Q: The target is bacterial thioredoxin: MGQLTQITDAVFETEISGDTPVLVDFWAEWCGPCRMVAPVLEQIAVEQSGRIRIVKLNVDENQHTPMHFGVTGIPTMILFKDGQMVERIVGFLPKPQLLKRLEPHLPAVEATEAARKTA
The starting binder is a nanobody: QVKLEESGGGLVQAGGSLRLSCAASGRTSSIKAMGWFRQTPGKERELVAAISRISGFTHYADSVKGRFTISRDNAKSTVYLQMNSLKPEDTAVYYCAAMLRGEPWDYWGPGTQVTVSS
With both chains numbered sequentially, how does it sit?

A: The nanobody's Ala33, Ala50, Ser52, Phe57, Met99 and Trp105 surround target Trp30. Its CDR2 loop hydrogen-bonds to target Asp60 and the backbone of Thr72 and Ile74, while CDR3 reaches target Arg35. All structures and binding effects here are model predictions, and experiments might disagree.

Q: In CDR2, Ala50 lies against target Trp30. What does Ala50Tyr do?

A: The mutant is predicted to bind much more weakly, with no reliable placement on the target. A rigid ring probably cannot fit here.

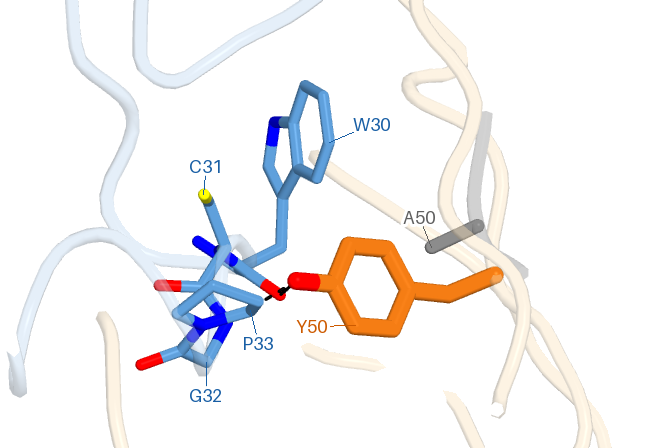
Ala50Tyr near target Trp30 and Pro33, with the old side chain gray, the new orange and target residues blue. The close-ups each come from a single predicted structure, whose polar contacts are dashed; the description keeps to bonds found in a majority of the models.

Q: Glu103 in CDR3 forms a salt bridge with target Arg35. What about Glu103Asp?

A: Predicted binding is essentially unchanged. The shorter acid keeps the bridge, so charge seems to matter more than reach. The starting sequence remains the working design.

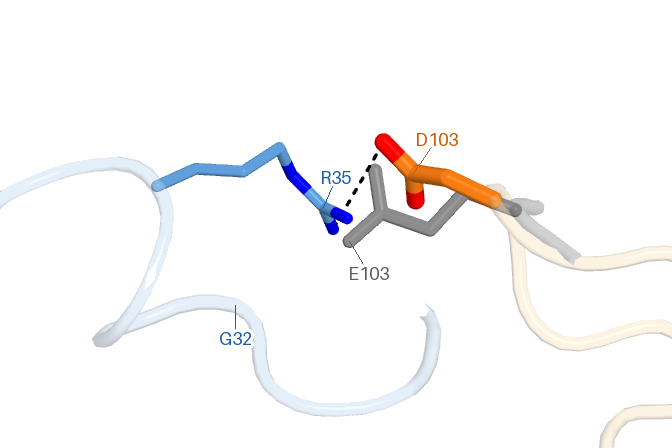
Glu103Asp beside target Gly32 and Arg35.

Q: Next is Ala33Ser + Ser52Tyr + Gly102Gln. Ala33 and Ser52 touch target Trp30, Ser52 hydrogen-bonds to target Asp60, and Gly102 grazes target Glu29.

A: This mutant is predicted to bind more weakly, and in a different position. Ser33 hydrogen-bonds to target His68, and Tyr52 meets target Phe12, Glu13, His68 and Phe69. Tyrosine may be too bulky for the original site, though no replacement is isolated.

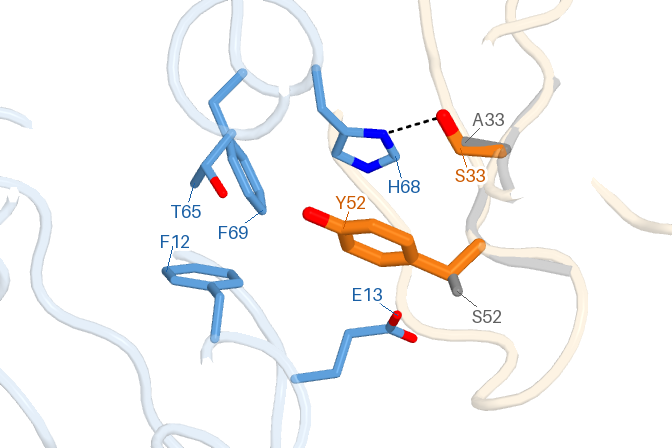
Ser52Tyr and Ala33Ser near target Phe12 and His68, with the old binder laid onto the new pose.

Q: And Ala50Gln + Ser55Glu + Phe57Tyr? Ala50 touches target Trp30, Ser55 hydrogen-bonds to target Asp60, and Phe57 contacts target Trp30, Val59, Pro66, Val71 and Thr72.

A: The prediction is far weaker binding, with no dependable pose. Glu55 could repel target Asp60, while the other replacements bring polar groups to largely nonpolar surfaces.

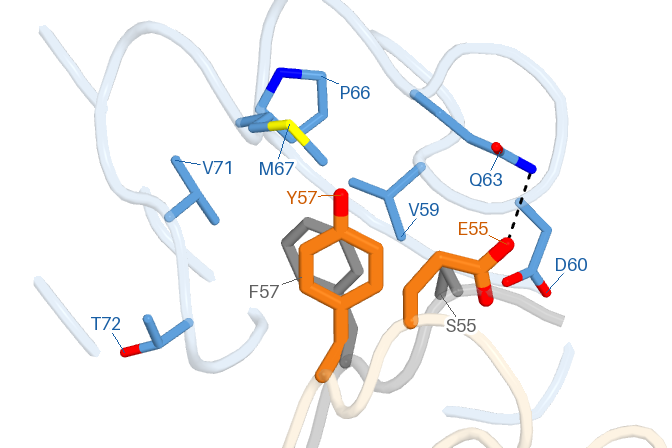
Phe57Tyr and Ser55Glu near target Val59, Asp60 and Pro66.

Q: What about Ala50Ile + His59Phe? Ala50 adjoins target Trp30; His59 touches target Pro33 and hydrogen-bonds to the Ile74 backbone.

A: The pair is predicted to bind more tightly and becomes the working design. Ile50 stays against target Trp30, while Phe59 gives up the hydrogen bond but spans target Pro33 and Pro75. Fuller hydrophobic packing may explain the gain.

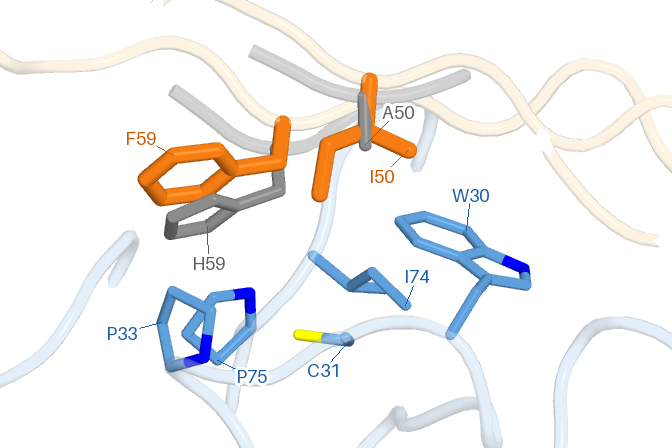
His59Phe and Ala50Ile near target Trp30, Pro33 and Pro75.

Q: Now Lys32 in CDR1 pairs with target Glu29, Glu103 with target Arg35, and Phe59 covers those prolines. How does Lys32Tyr + Phe59Glu + Glu103Trp fare?

A: It is expected to bind much more weakly, and its position is uncertain. It removes two salt-bridge partners and puts a charge by nonpolar rings; any of these could contribute.

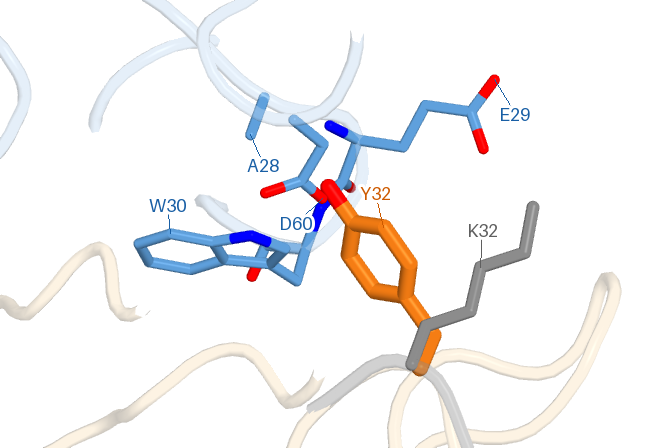
Lys32Tyr near target Glu29 and Trp30, with the mutant laid onto the earlier pose.

Q: Ser55 hydrogen-bonds to target Asp60 and touches Gln63. What happens with Ser55Trp?

A: Much weaker binding is predicted. Trp55 keeps only the contact with target Gln63, and the binder's Ser52 and Ile54 also lose target Asp60. Exchanging a hydroxyl for a large ring apparently disrupts the whole cluster.

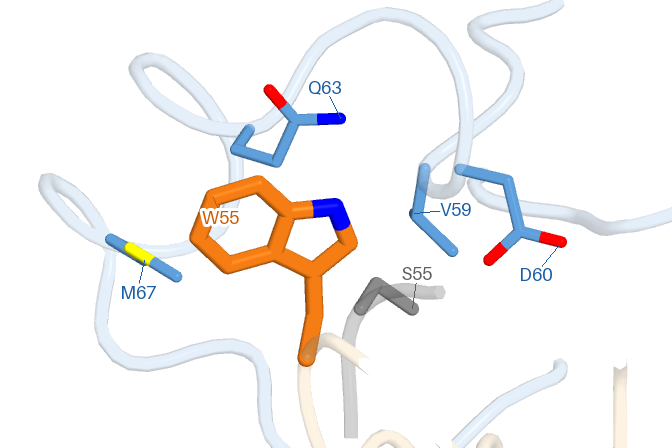
Ser55Trp near target Asp60 and Gln63.

Q: Consider Ala33Leu + Thr58Trp. Ala33 touches target Trp30, and Thr58 pairs backbone to backbone with target Thr72 and Ile74.

A: The mutant is predicted to bind far more weakly, with no trustworthy arrangement. Either larger side chain might prevent the close approach these contacts need.

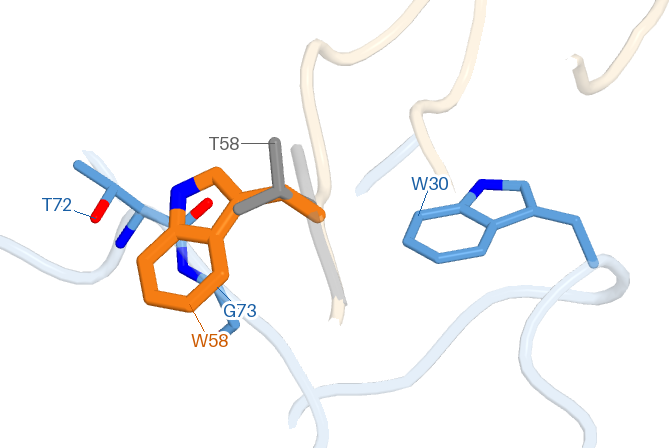
Thr58Trp near target Thr72 and Gly73, with the mutant laid onto the earlier pose.

Q: What of Phe57Val + Trp105Tyr + Asp106Glu? Phe57 reaches from target Trp30 to Pro66 and Val71, while the two CDR3 residues have no lasting contact in the working design.

A: Predicted to bind more tightly, this becomes the working design. Val57 gives up target Pro66 and Val71, keeps Trp30, Val59 and Thr72, and gains Gly73 and Ile74. It may nestle closer to that loop, though Tyr105 and Glu106, still without stable contacts, could help indirectly.

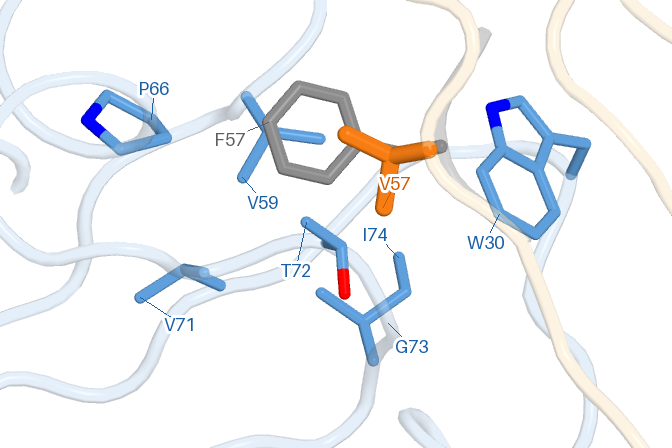
Phe57Val among target Trp30, Val59, Gly73 and Ile74.

Q: With Val57 in that pocket, what does Val57Asp do?

A: Binding is predicted to be far weaker, and no clear pose emerges. Burying a charge among target Trp30, Val59 and Ile74 is probably costly.

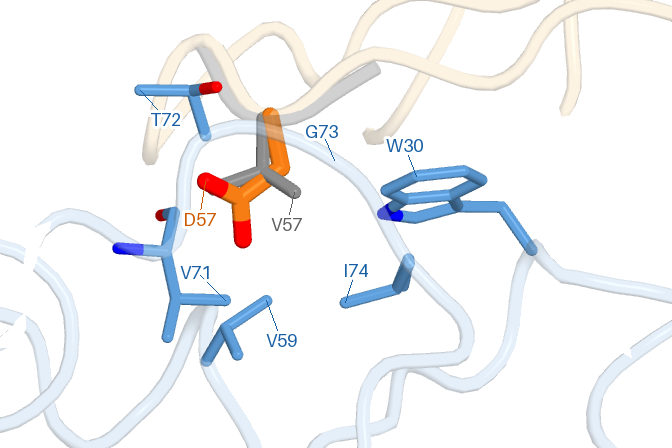
Val57Asp near target Trp30, Val59 and Ile74, with the mutant laid onto the earlier pose.

Q: Lys32 has its salt bridge to target Glu29. What about Lys32Thr?

A: The mutant is predicted to bind more weakly. Thr32 only brushes target Trp30, and Val57 loses target Thr72. The bridge likely helps in this design.

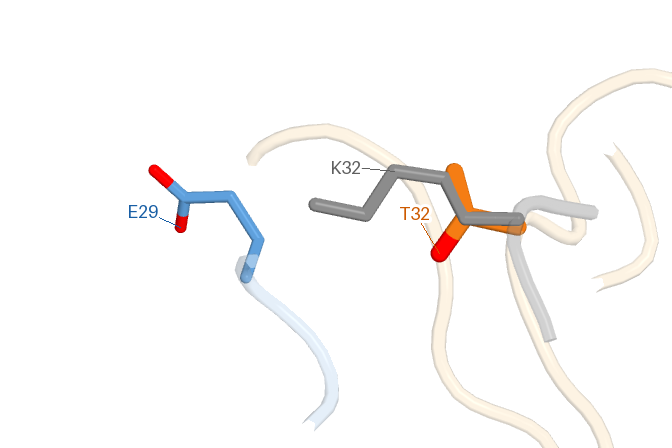
Lys32Thr beside target Glu29.

Q: Ala33 in CDR1 rests against target Trp30. And Ala33Phe?

A: It is predicted to bind much more weakly and cannot be placed reliably. There seems to be too little room for a ring.

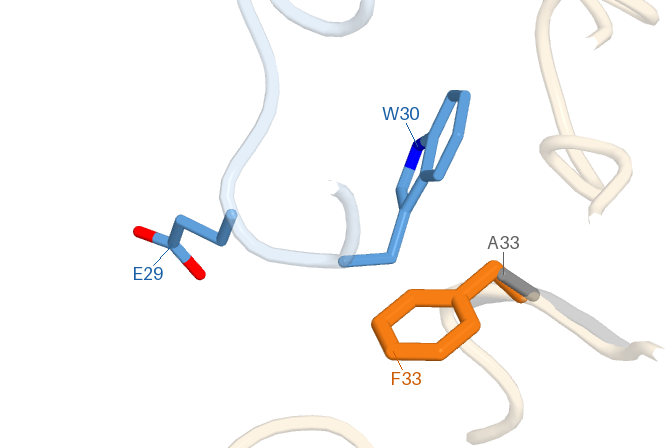
Ala33Phe near target Glu29 and Trp30, with the mutant laid onto the earlier pose.

Q: Val57 occupies its pocket, and Phe59 covers target Pro33 and Pro75. How about Val57Leu + Phe59Gln?

A: Far weaker binding is expected, with the pose in doubt. Leucine may fit the pocket poorly, or glutamine may cover the prolines less well.

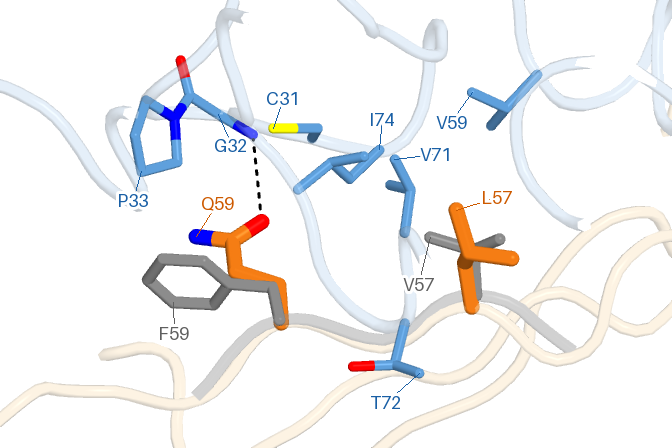
Val57Leu and Phe59Gln near target Pro33, Val59 and Ile74.

Q: Next is Ser55Gly + Thr58Asp + Arg101Asp. Ser55 hydrogen-bonds to target Asp60, Thr58 to the backbone of target Thr72 and Ile74, and Arg101 has no persistent partner.

A: This mutant is predicted to bind much more weakly, without a convincing pose. Two hydrogen-bonding hydroxyls disappear and negative charge rises, so the cause is hard to assign.

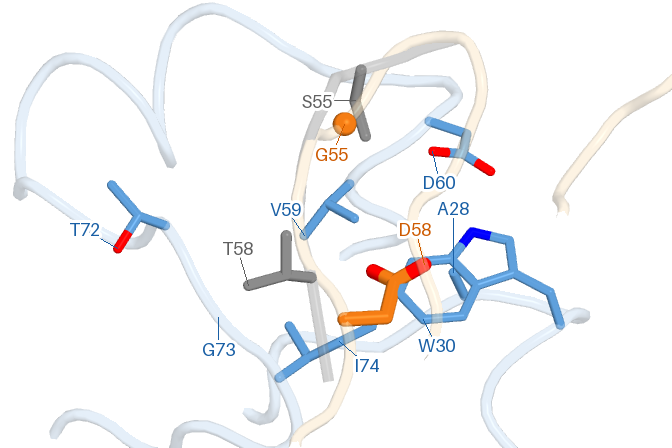
Thr58Asp and Ser55Gly near target Asp60 and Thr72, with the mutant laid onto the earlier pose.

Q: What about Ser55Ala alone, at the contact with target Asp60 and Gln63?

A: Predicted binding is again far weaker, with no settled placement. Alanine removes only the hydroxyl, suggesting that the hydrogen bond to target Asp60 is central.

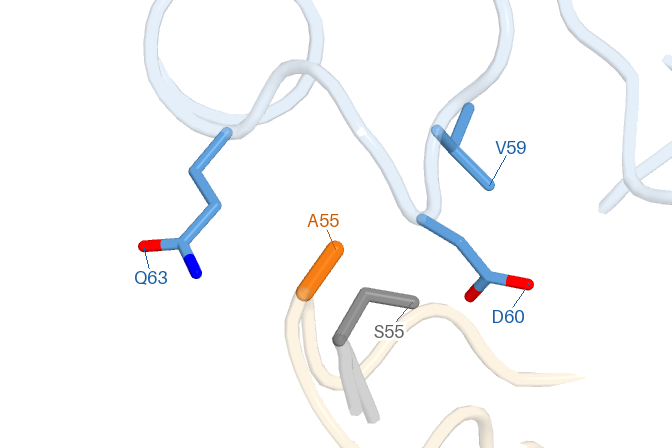
Ser55Ala near target Asp60 and Gln63.

Q: Ile50 touches target Trp30, and Phe59 the two prolines. What does reverting them with Ile50Ala + Phe59His do?

A: The mutant is predicted to bind about as tightly, and the working design stands. His59 regains the backbone of target Ile74 and Tyr105 hydrogen-bonds to that of target Trp30, while Lys32 loses its bridge. The earlier advantage of Ile50 with Phe59 seems to depend on the surrounding sequence.

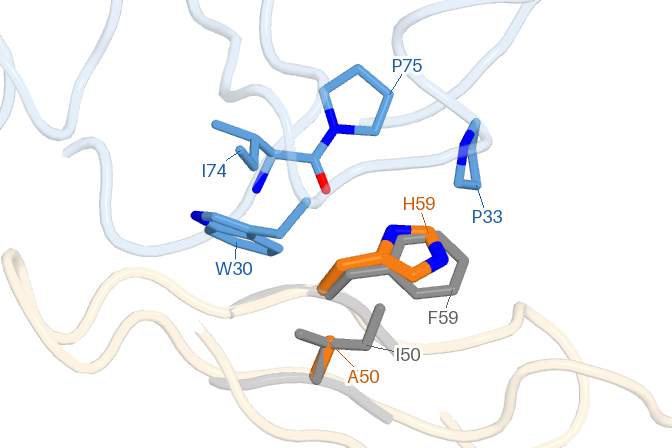
Phe59His and Ile50Ala near target Trp30, Pro33 and Ile74.

Q: And Val57Ile + Phe59His, in the pocket by target Val59 and over the prolines?

A: This pair is predicted to bind more weakly. Ile57 keeps valine's partners and His59 hydrogen-bonds to the backbone of target Ile74, but target Pro75 is uncovered and Ser55 loses target Gln63. The extra methyl may crowd the pocket, though its effect is not isolated.

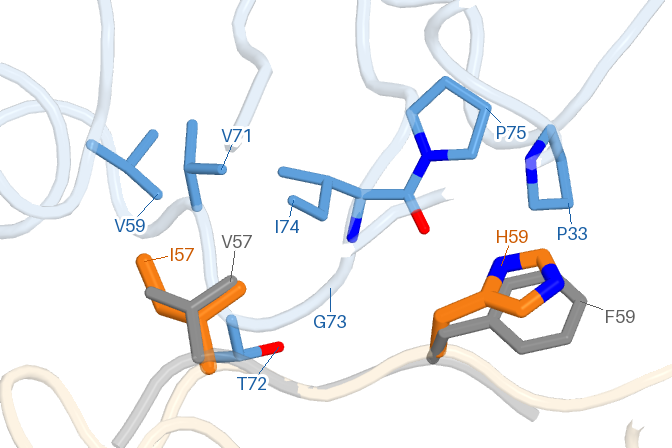
Val57Ile and Phe59His near target Val59, Ile74 and Pro75.

Q: Met99 in CDR3 lies against target Trp30. What does Met99Thr do?

A: It is predicted to bind more tightly and is carried forward. Thr99 hardly reaches target Trp30 and Lys32 loses its bridge, but Glu103 and Tyr105 gain hydrogen bonds to the backbone of target Gly32 and Trp30, respectively. A smaller side chain may let CDR3 settle closer.

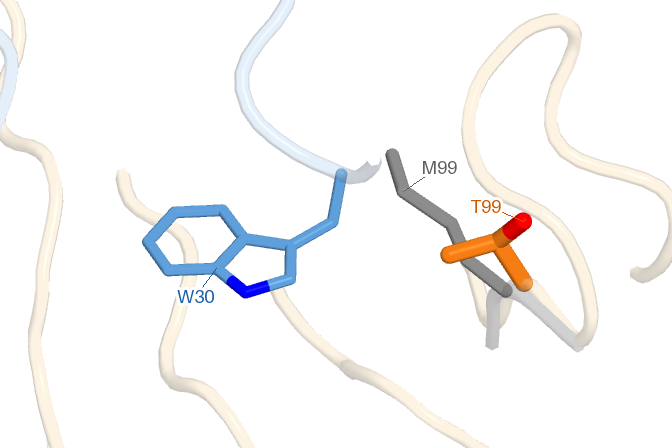
Met99Thr beside target Trp30.

Q: Which design comes out best overall?

A: That last mutant, carrying Ala50Ile + Phe57Val + His59Phe + Met99Thr + Trp105Tyr + Asp106Glu. It is predicted to bind much more tightly than the start, with a confidently modelled interface.
Its sequence is: QVKLEESGGGLVQAGGSLRLSCAASGRTSSIKAMGWFRQTPGKERELVAIISRISGVTFYADSVKGRFTISRDNAKSTVYLQMNSLKPEDTAVYYCAATLRGEPYEYWGPGTQVTVSS

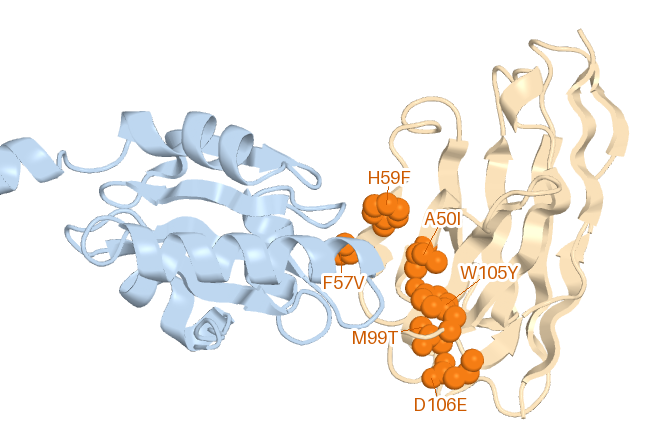
The final complex, with the target pale blue, the binder pale orange and side chains that differ from the start as orange spheres.

Q: What does this target want from a binder?

A: The predictions favor a close, mostly nonpolar fit around target Trp30: alanine at binder position 33, isoleucine or alanine at 50, and valine at 57. Phe59 suits target Pro33 and Pro75, although histidine can serve alongside Ala50. Ser52 and especially Ser55 supply hydroxyls to target Asp60, while Thr58 pairs with the backbone of target Thr72 and Ile74.

In CDR3, they favor threonine over methionine at 99, with an acid at 103 facing target Arg35 and Tyr105 reaching the backbone of target Trp30. They disfavor aromatic rings at binder positions 33 and 50, a negative charge at 57, and losing the serine at 55.